How does a small helical protein hold on to a surface that is greasy in one patch and charged in the next? The target is a DUF177 domain-containing protein from a candidate division KSB1 bacterium, and the sequence shown may be one domain of it. The binder is a minibinder of 94 residues. All the structures and binding outcomes below come out of a computer model; none has been measured at the bench.

Target sequence: MLTFQAILEDVAVVKLNFAAIKEGHSCLELDVASVDIDLAEFIEFAYPVHIVHHLDKVSNEIYVKTTLSTSVNLECDVCLDSYKLDLRETIDTILTKDSELVDRGEEEVYLISDSTTEIDITDSIRQSLLLAIPYKKICRENCKGLCPICGVNFNHEQCTCANEKTDSRWEALKNITFENK

Starting binder sequence: QKFFKKAGRKFHKLIRILEYFFRQILSKFPNSEEERKLAKKFYLKFLKIAKKLKEAGRKNLKERLEKIFKLQKEFKEFRKKYYKEKREARKKKQ

Backbone model:
């Protein structure tokens, strides 16, 4: 019978079902809503997620390559406009009977037994999609930005404000990197 | 190219997200003293989160990632309000 948590969430879980998988290659495909992967609180994830699992069963291990495709609604870091971005991500998962490998605490490695028929991968999917959101959120390559004086969005309109000189202290800060040179 | 290298890449990507966020904020608009104080406050909160992520390893990644995204959203909402007020002030002068 389903767990109490799964019942309360009413299929808010994505499970990888491998009970009928035989040796060699298999492929499973499905679509899920953002609520099924607990992303409804993140307004960016307003679109279904397309999931493709490629499984390779070899002896006591199953190697799974999962491809995720979706779109997200983002706000530009420069001009603050809303825009849509398509995402495609891949998760590699190991299902193994080797408990020492799992006990090392590494992500995407799950312990299985002869009685295991499915694994819940919802957290892996959610984390992969959240990390896929680009760190540079720019609506277009040539985004013109906002007027620092009056706030108009130069992508849509113009103003007559003279460009004020930027504070030189801030110009010096543009050259600072935290460790990624 | 093992599954375990991917977990290390997630941490590095998170750090780059946070560095980009604060570099862009500090470099993208003229600041009042109030804006600089608030941006510094968010930056200090970010440094605390990043330090705890490094110390705790990967077992708290979900919680820390959610906190970082929430902090980024809060600052972006401040920018939206600030620039909306500037646009409204411009209309009143004209």
């Amino acid at each position: 019978m389903l767990t109490f948590q799964a019942i309360l969430e009413d299929v808010a879980v994505v499970k990888l079902n491998f009970a009928a998988i035989k040796e060699g290659h298999s492929c499973l495909e499905l679509d899920v809503a953002s609520v099924d992967i607990d992303l409804a609180e993140f307004i960016e994830f307003a679109y279904p997620v397309h999931i493709v699992h490629h499984l390779d069963k070899v002896s006591n291990e199953i190697y799974v390559k999962t491809t995720l495709s979706t779109s997200v609604n983002l706000e530009c870091d420069v001009c603050l406009d809303s825009y849509k971005l398509d995402l495609r991500e891949t998760i590699d998962t190991i299902l193994t009977k080797d408990s020492e490998l799992v006990d090392r605490g590494e992500e995407e490695v799950y312990l299985i037994s002869d009685s295991t028929t499915e694994i819940d991968i919802t957290d892996s999917i959610r984390q992969s999609l959240l990390l896929a959101i680009p760190y540079k959120k720019i609506c277009r390559e040539n985004c013109k930005g906002l007027c620092p004086i009056c706030g108009v969005n130069f992508n849509h309109e113009q103003c007559t404000c003279a460009n004020e000189k930027t504070d030189s202290r801030w110009e010096a800060l543009k050259n600072i990197t935290f460790e990624n040179k | 190219q093992k599954f375990f290298k991917k977990a290390g890449r997630k941490f590095h990507k998170l750090i780059r997200i946070l560095e980009y966020f604060f570099r862009q904020i500090l470099s993208k608009f003229p600041n009042s003293e109030e804006e600089r104080k608030l941006a510094k406050k968010f930056y200090l909160k970010f440094l605390k989160i990043a330090k705890k992520l490094k110390e705790a390893g990967r077992k708290n990644l979900k919680e820390r990632l959610e906190k970082i995204f929430k902090l980024q959203k809060e600052f972006k909402e401040f920018r939206k309000k600030y620039y909306k007020e500037k646009r409204e002030a411009r209309k009143k002068k004209q």

The site mixes very different neighbours. The target's Phe42, Leu80, Leu130, Leu131, Leu146 and Phe178 offer nonpolar surface, which favors nonpolar partners. Around them lie acidic residues, among them Glu41, Glu75, Asp77, Glu107 and Asp123, and also basic ones such as Arg126, Lys136 and Arg169. A binder has to bury grease against grease while placing each charge near its opposite. The starting design is the first baseline, and the model cannot settle on where it sits. Each variant is made on the current baseline and replaces it only if it is predicted to bind better.

Problem: Binder residue Phe29 sits in the loop after helix 1, just before Pro30. What does F29P do?

Solution: Predicted binding is weaker, so the baseline stays as it is. The model finds no reliable placement with either residue, so no contact can explain the result. Proline does stiffen a backbone, and a second one in this loop may suit it poorly, but that is only an inference.

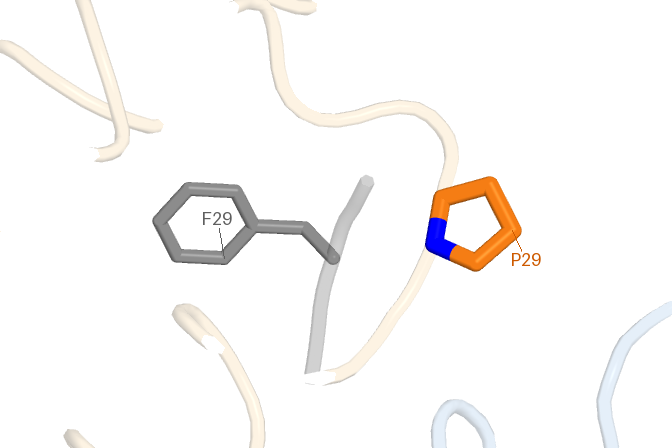
Close-up of F29P, with the old side chain gray and the new one orange; target residues are blue in these views, but none lies close enough to be drawn here. Throughout, dashed lines are the polar contacts of just the one model drawn; the discussion ignores those that don't recur across predictions.

Problem: Two mutations fall on binder helix 1. F3N replaces an aromatic ring with a small polar group, and R16F replaces a positive charge with a ring. How does the pair fare?

Solution: The modelled interaction gets weaker, and neither mutation is kept. Phe3 and Arg16 have no dependable contacts in the baseline, and their replacements have none either. The contacts give no reason for the loss, and the pair cannot show which mutation matters more.

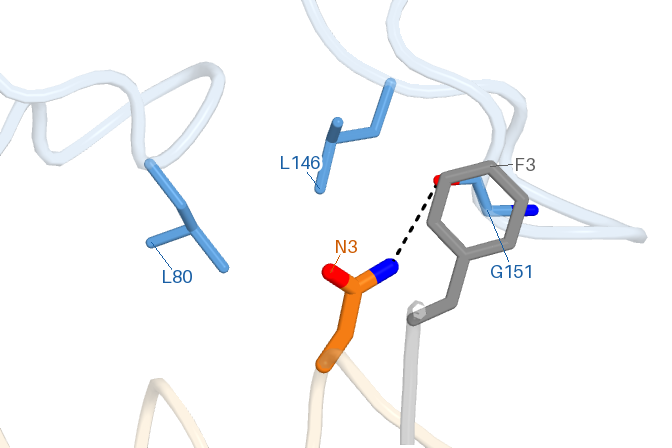
Close-up of F3N, with the target's Leu80, Leu146 and Gly151.

Problem: On binder helix 3, K76R keeps a positive charge while K86M gives one up for a nonpolar side chain. Does the combination help?

Solution: No, computed binding goes down and the baseline is unchanged. The position of the binder on the target remains uncertain before and after, so neither residue can be tied to a target partner. Why the variant does worse stays open.

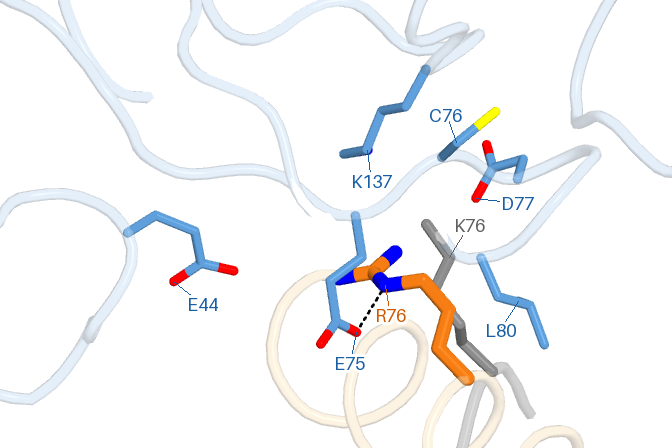
Close-up of K76R, with the target's Glu44, Glu75, Asp77, Leu80 and Lys137 among the residues drawn.

Problem: Two binder tyrosines become charged: Y43R on helix 2 and Y83E on helix 3. What follows?

Solution: The pair is predicted to be harmful, and the baseline carries on without it. Once again the model offers no trustworthy contacts on either side of the change. Both mutations trade an aromatic ring for a charge, which may cost nonpolar contact, though nothing here shows where.

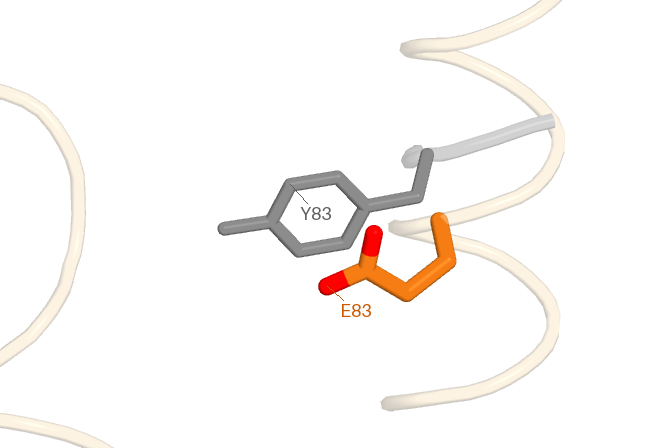
Close-up of Y83E; no target residue lies close enough to be drawn.

Problem: Helix 3 of the binder is changed twice more. K80R exchanges one positive side chain for another, and Y83W exchanges one aromatic ring for a larger one. What is the result?

Solution: Predicted binding is stronger, and the variant becomes the baseline, with Arg80 and Trp83 carried forward. The model now settles on a placement. In it, the binder's Arg80 forms a salt bridge with the target's Glu75, while Trp83 lies against Leu80, Leu146, Pro148 and Gly151. A broad aromatic ring probably suits that mostly nonpolar patch, but the two mutations arrive together and the gain cannot be divided between them.

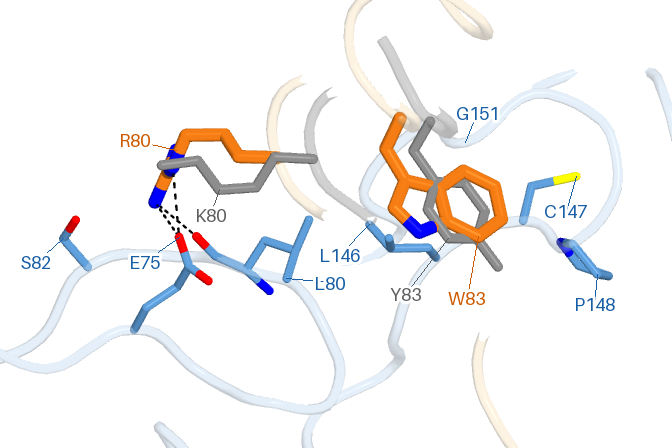
Close-up of Y83W and K80R, with the target's Glu75, Leu80, Leu146, Pro148 and Gly151 among the residues drawn.

Problem: L26N puts a polar side chain on binder helix 1, and K76T removes a positive charge from helix 3. Can the new baseline absorb both?

Solution: It cannot: the modelled interaction gets much weaker, and both mutations are dropped. In the baseline, Leu26 has no lasting contact with the target, whereas Lys76 pairs with the target's Glu44. The variant loses its well-defined placement. Threonine carries no charge to answer Glu44, which may contribute, but L26N could matter as much.

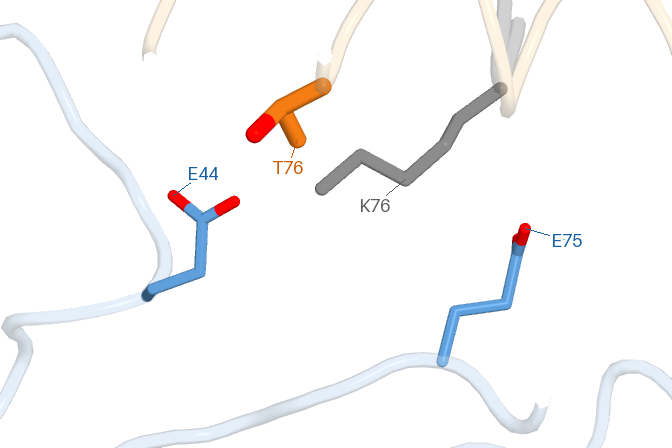
Close-up of K76T, with the target's Glu44 and Glu75.

Problem: F29P returns, now on the baseline that carries Arg80 and Trp83. Does the changed background alter the answer?

Solution: The mutation is predicted to be very harmful, and Phe29 stays. Phe29 makes no lasting contact with the target in this baseline, yet with Pro29 the model loses its grip on the binder's placement. Since no contact is there to lose, the trouble may lie in the rigidity that proline brings to the loop.

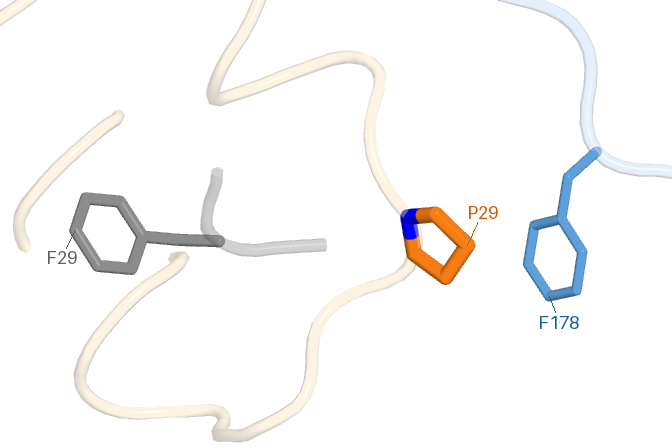
Close-up of F29P on the later baseline, with the target's Phe178.

Problem: K62R keeps the charge near the start of binder helix 3, and R79Y swaps a charge for an aromatic ring further along. What happens to binding?

Solution: A large predicted loss follows, so the baseline keeps Lys62 and Arg79. There, Lys62 touches the target's Asp123 and forms a salt bridge with it. Arg79 pairs with Glu75 and Asp77 and also rests on Leu80. None of this survives with any confidence. Tyrosine cannot replace the positive charge between two acids, which is a plausible reason, although K62R has not been tested apart from it.

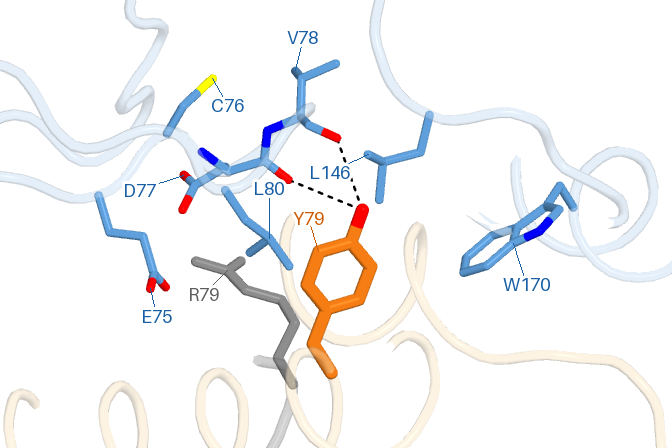
Close-up of R79Y, with the target's Glu75, Asp77, Leu80, Leu146 and Trp170 among the residues drawn.

Problem: K76Q, a single mutation on binder helix 3, keeps a long polar side chain but removes its charge. Is polarity enough?

Solution: Apparently not, as computed binding goes down and Lys76 is retained. The lysine's salt bridge with the target's Glu44 disappears. Gln76 has only light contact with Glu44, Glu75 and Lys137. The lost charge is the likeliest reason, because glutamine is polar but neutral.

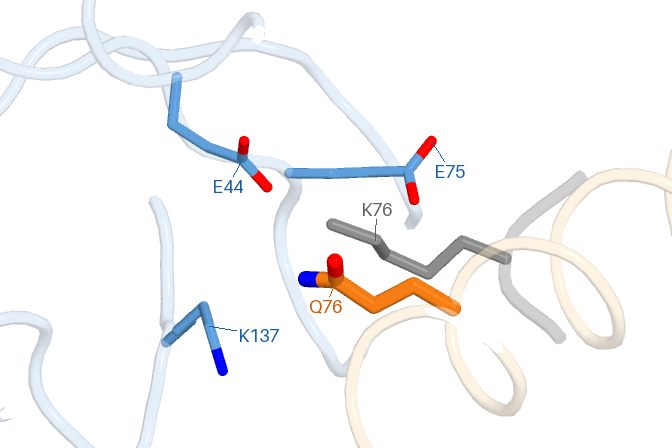
Close-up of K76Q, with the target's Glu44, Glu75 and Lys137.

Problem: F69E, also alone, puts a negative charge in place of an aromatic ring on binder helix 3. How does the model respond?

Solution: Predicted binding is far weaker, and the baseline keeps Phe69. That ring sits against the target's Phe42 and Leu130, and with Glu69 the model no longer places the binder reliably. A charged side chain is a poor partner for two nonpolar ones, which probably accounts for the fall.

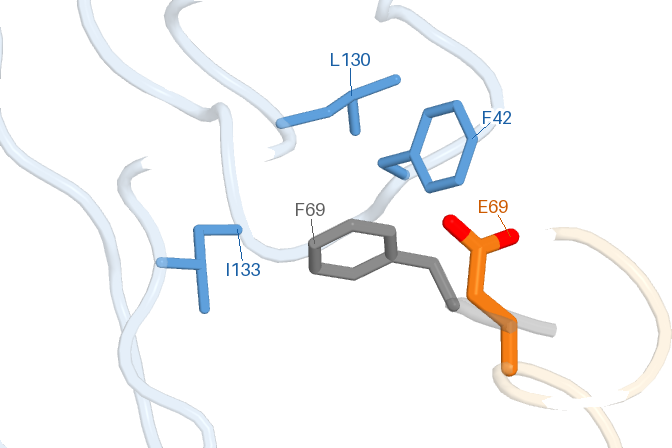
Close-up of F69E, with the target's Phe42, Leu130 and Ile133.

Problem: K6R on binder helix 1 preserves charge, while R80Y on helix 3 replaces a charge with a ring. What does the pair do?

Solution: Together they are predicted to be badly harmful, and neither is adopted. Lys6 has no lasting target contact in the baseline, but Arg80 holds its salt bridge with the target's Glu75. The variant has no dependable placement. Losing the charge opposite Glu75 is a reasonable suspect, not a proven one, since K6R changes at the same time.

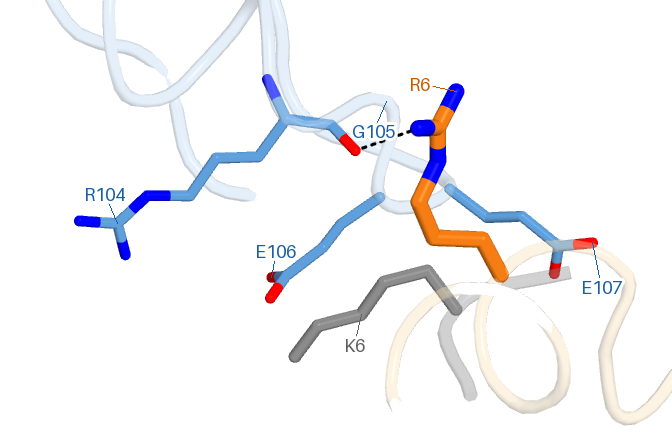
Close-up of K6R, with the target's Arg104, Gly105, Glu106 and Glu107.

Problem: R58I changes the binder loop before helix 3, and F69M replaces the ring on that helix with a flexible nonpolar side chain. Does staying nonpolar at position 69 suffice?

Solution: Not in this pairing: the modelled interaction gets far weaker, and the baseline stands. Its Arg58 side chain hydrogen-bonds to the backbone of the target's Gly105, and Phe69 covers Phe42 and Leu130. Both sets of contacts become uncertain. Isoleucine cannot make the arginine's hydrogen bond, so F69M may not be the only cause.

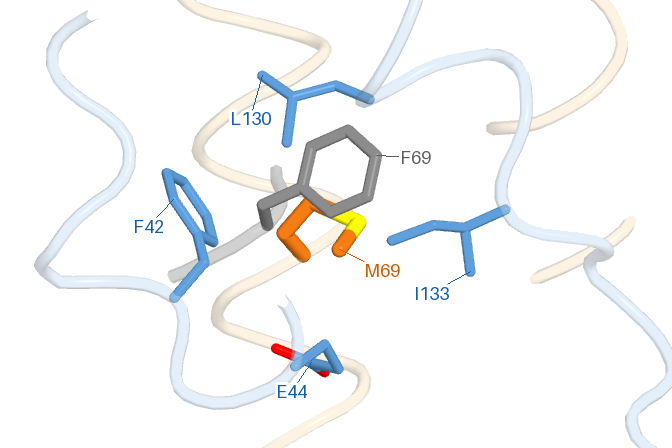
Close-up of F69M, with the target's Phe42, Glu44, Leu130 and Ile133.

Problem: The same binder positions change again, this time to R58E and F69Q. What do a reversed charge and a polar side chain do?

Solution: Computed binding goes down sharply, leaving the baseline untouched. The hydrogen bond from Arg58 to the backbone of Gly105 and the contact of Phe69 with Phe42 and Leu130 are no longer reliably modelled. Polar Gln69 probably suits those nonpolar partners badly, but R58E shares the blame to an unknown degree.

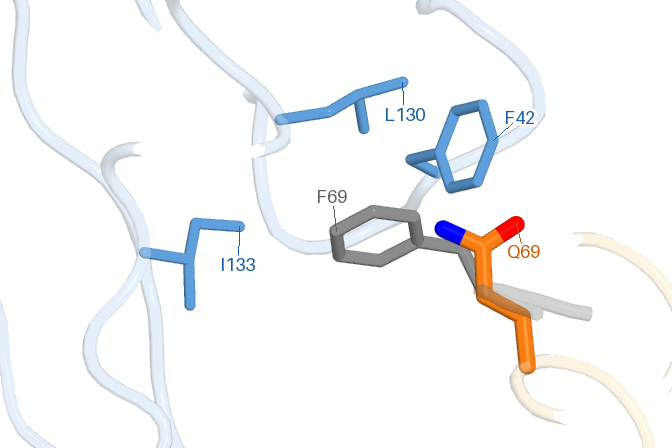
Close-up of F69Q, with the target's Phe42, Leu130 and Ile133.

Problem: K28F, in the binder loop after helix 1, replaces a positive charge with an aromatic ring. Is that a fair trade?

Solution: The model predicts a gain, and Phe28 joins the baseline. This is surprising at first sight, because the Lys28 side chain gives up a hydrogen bond to the backbone of the target's Asp77 and Phe28 finds no lasting partner. The binder shifts, however. Gln24 goes from resting on Asp77 to hydrogen-bonding with it, and Trp83 adds contact with Cys150. These changes accompany the gain without fully explaining it.

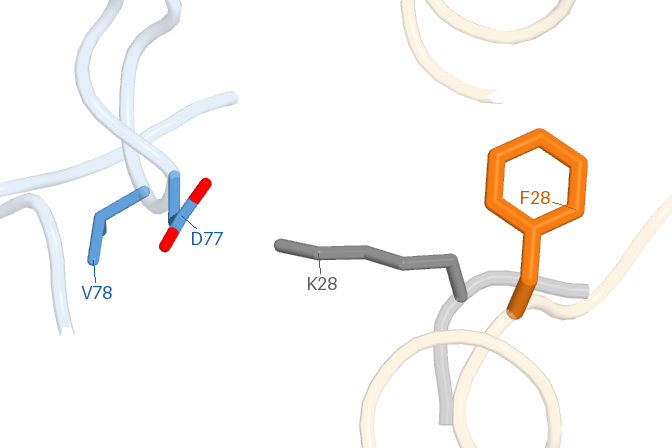
Close-up of K28F, with the target's Asp77 and Val78.

Problem: K10E reverses a charge on binder helix 1, and R79S shortens and neutralizes a side chain on helix 3. Can the baseline tolerate that?

Solution: The pair brings a large predicted loss, and Lys10 and Arg79 remain. Lys10 pairs with the target's Glu108, hydrogen-bonds with Gln127 and lies on Leu131; Glu10 keeps only the last of these. Arg79 loses its salt bridges with Glu75 and Asp77, leaving Ser79 a faint touch on Leu80. The binder moves, Lys6 and Lys13 gain contacts, and Lys62 lets go of Asp123. Fewer positive charges facing an acidic surface is the likely problem, though the two mutations remain entangled.

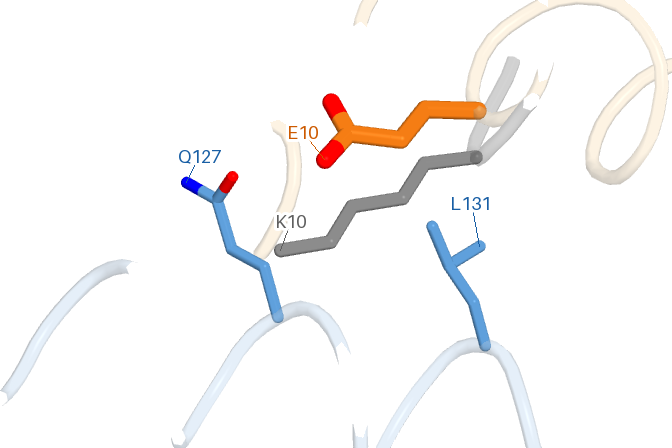
Close-up of K10E, with the target's Gln127 and Leu131.

Problem: Q24L makes a polar position on binder helix 1 nonpolar, and E66Y replaces a negative charge on helix 3 with an aromatic ring that can still hydrogen-bond. What do they do together?

Solution: Predicted binding is stronger, and both mutations enter the baseline. Gln24 gives up its hydrogen bond with the target's Asp77, while Leu24 rests on Asp77 and Leu173. Glu66 loses a salt bridge with Arg126, but Tyr66 reaches Phe42, Gln127 and Leu130 and hydrogen-bonds with Asp123 and Arg126. With the shifted pose, Lys62 also escapes its like-charged neighbour Arg126. Added nonpolar contact may outweigh the lost charge pair, but the share due to each mutation is unknown.

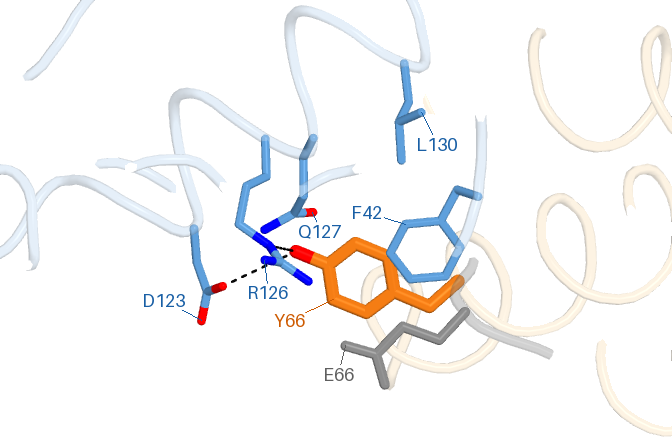
Close-up of E66Y, with the target's Phe42, Asp123, Arg126, Gln127 and Leu130.

This last variant is the overall best, and it is predicted to bind far better than the starting design. It carries Q24L, K28F, E66Y, K80R and Y83W.

Final binder sequence: QKFFKKAGRKFHKLIRILEYFFRLILSFFPNSEEERKLAKKFYLKFLKIAKKLKEAGRKNLKERLYKIFKLQKEFKEFRRKYWKEKREARKKKQ

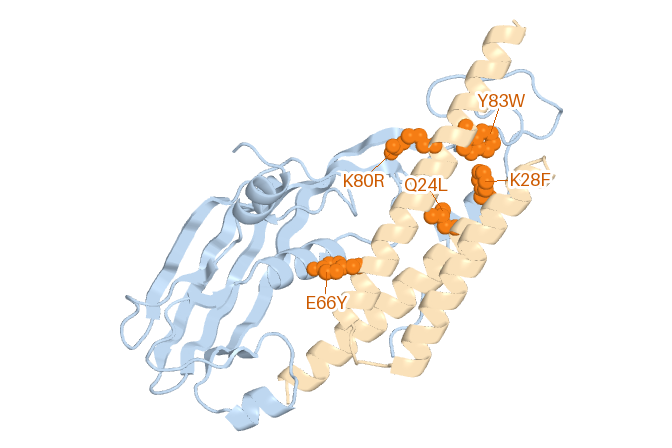
The whole final complex, with the target pale blue, the binder pale orange and the side chains that differ from the start shown as orange spheres.

What does this target want from a binder? The predictions favor two helices that each combine nonpolar contact with well-placed positive charge. On helix 3, position 69 wants an aromatic ring against the target's Phe42 and Leu130. Glutamate there is predicted to be very harmful by itself; methionine and glutamine also fail, but only alongside changes at Arg58. Tyr66 extends the same contact, and Trp83 covers Leu80, Leu146, Pro148, Cys150 and Gly151. Both arrive in pairs, so their separate worth is unsettled.

Positive side chains suit the acidic stretches. In the final model Lys62 pairs with Asp123, Lys70 with Glu41 and Arg80 with Glu75, while the Arg79 side chain hydrogen-bonds to the backbone of Asp77. Variants that remove the charge at 79 or 80 are predicted to do much worse, always with a second mutation present. Lys76 is better kept than changed to glutamine, even though it is not among the final contacts.

On helix 1, Lys6 and Lys10 answer Asp92 and Glu107, while Tyr20 and Leu24 supply contact around Asp77 and Leu173. The loop is predicted to accept Phe28 but to reject proline at 29 on both backgrounds tried. The things to avoid, then, are charge against the Phe42 and Leu130 patch, loss of positive charge beside the acids, and added proline in that loop.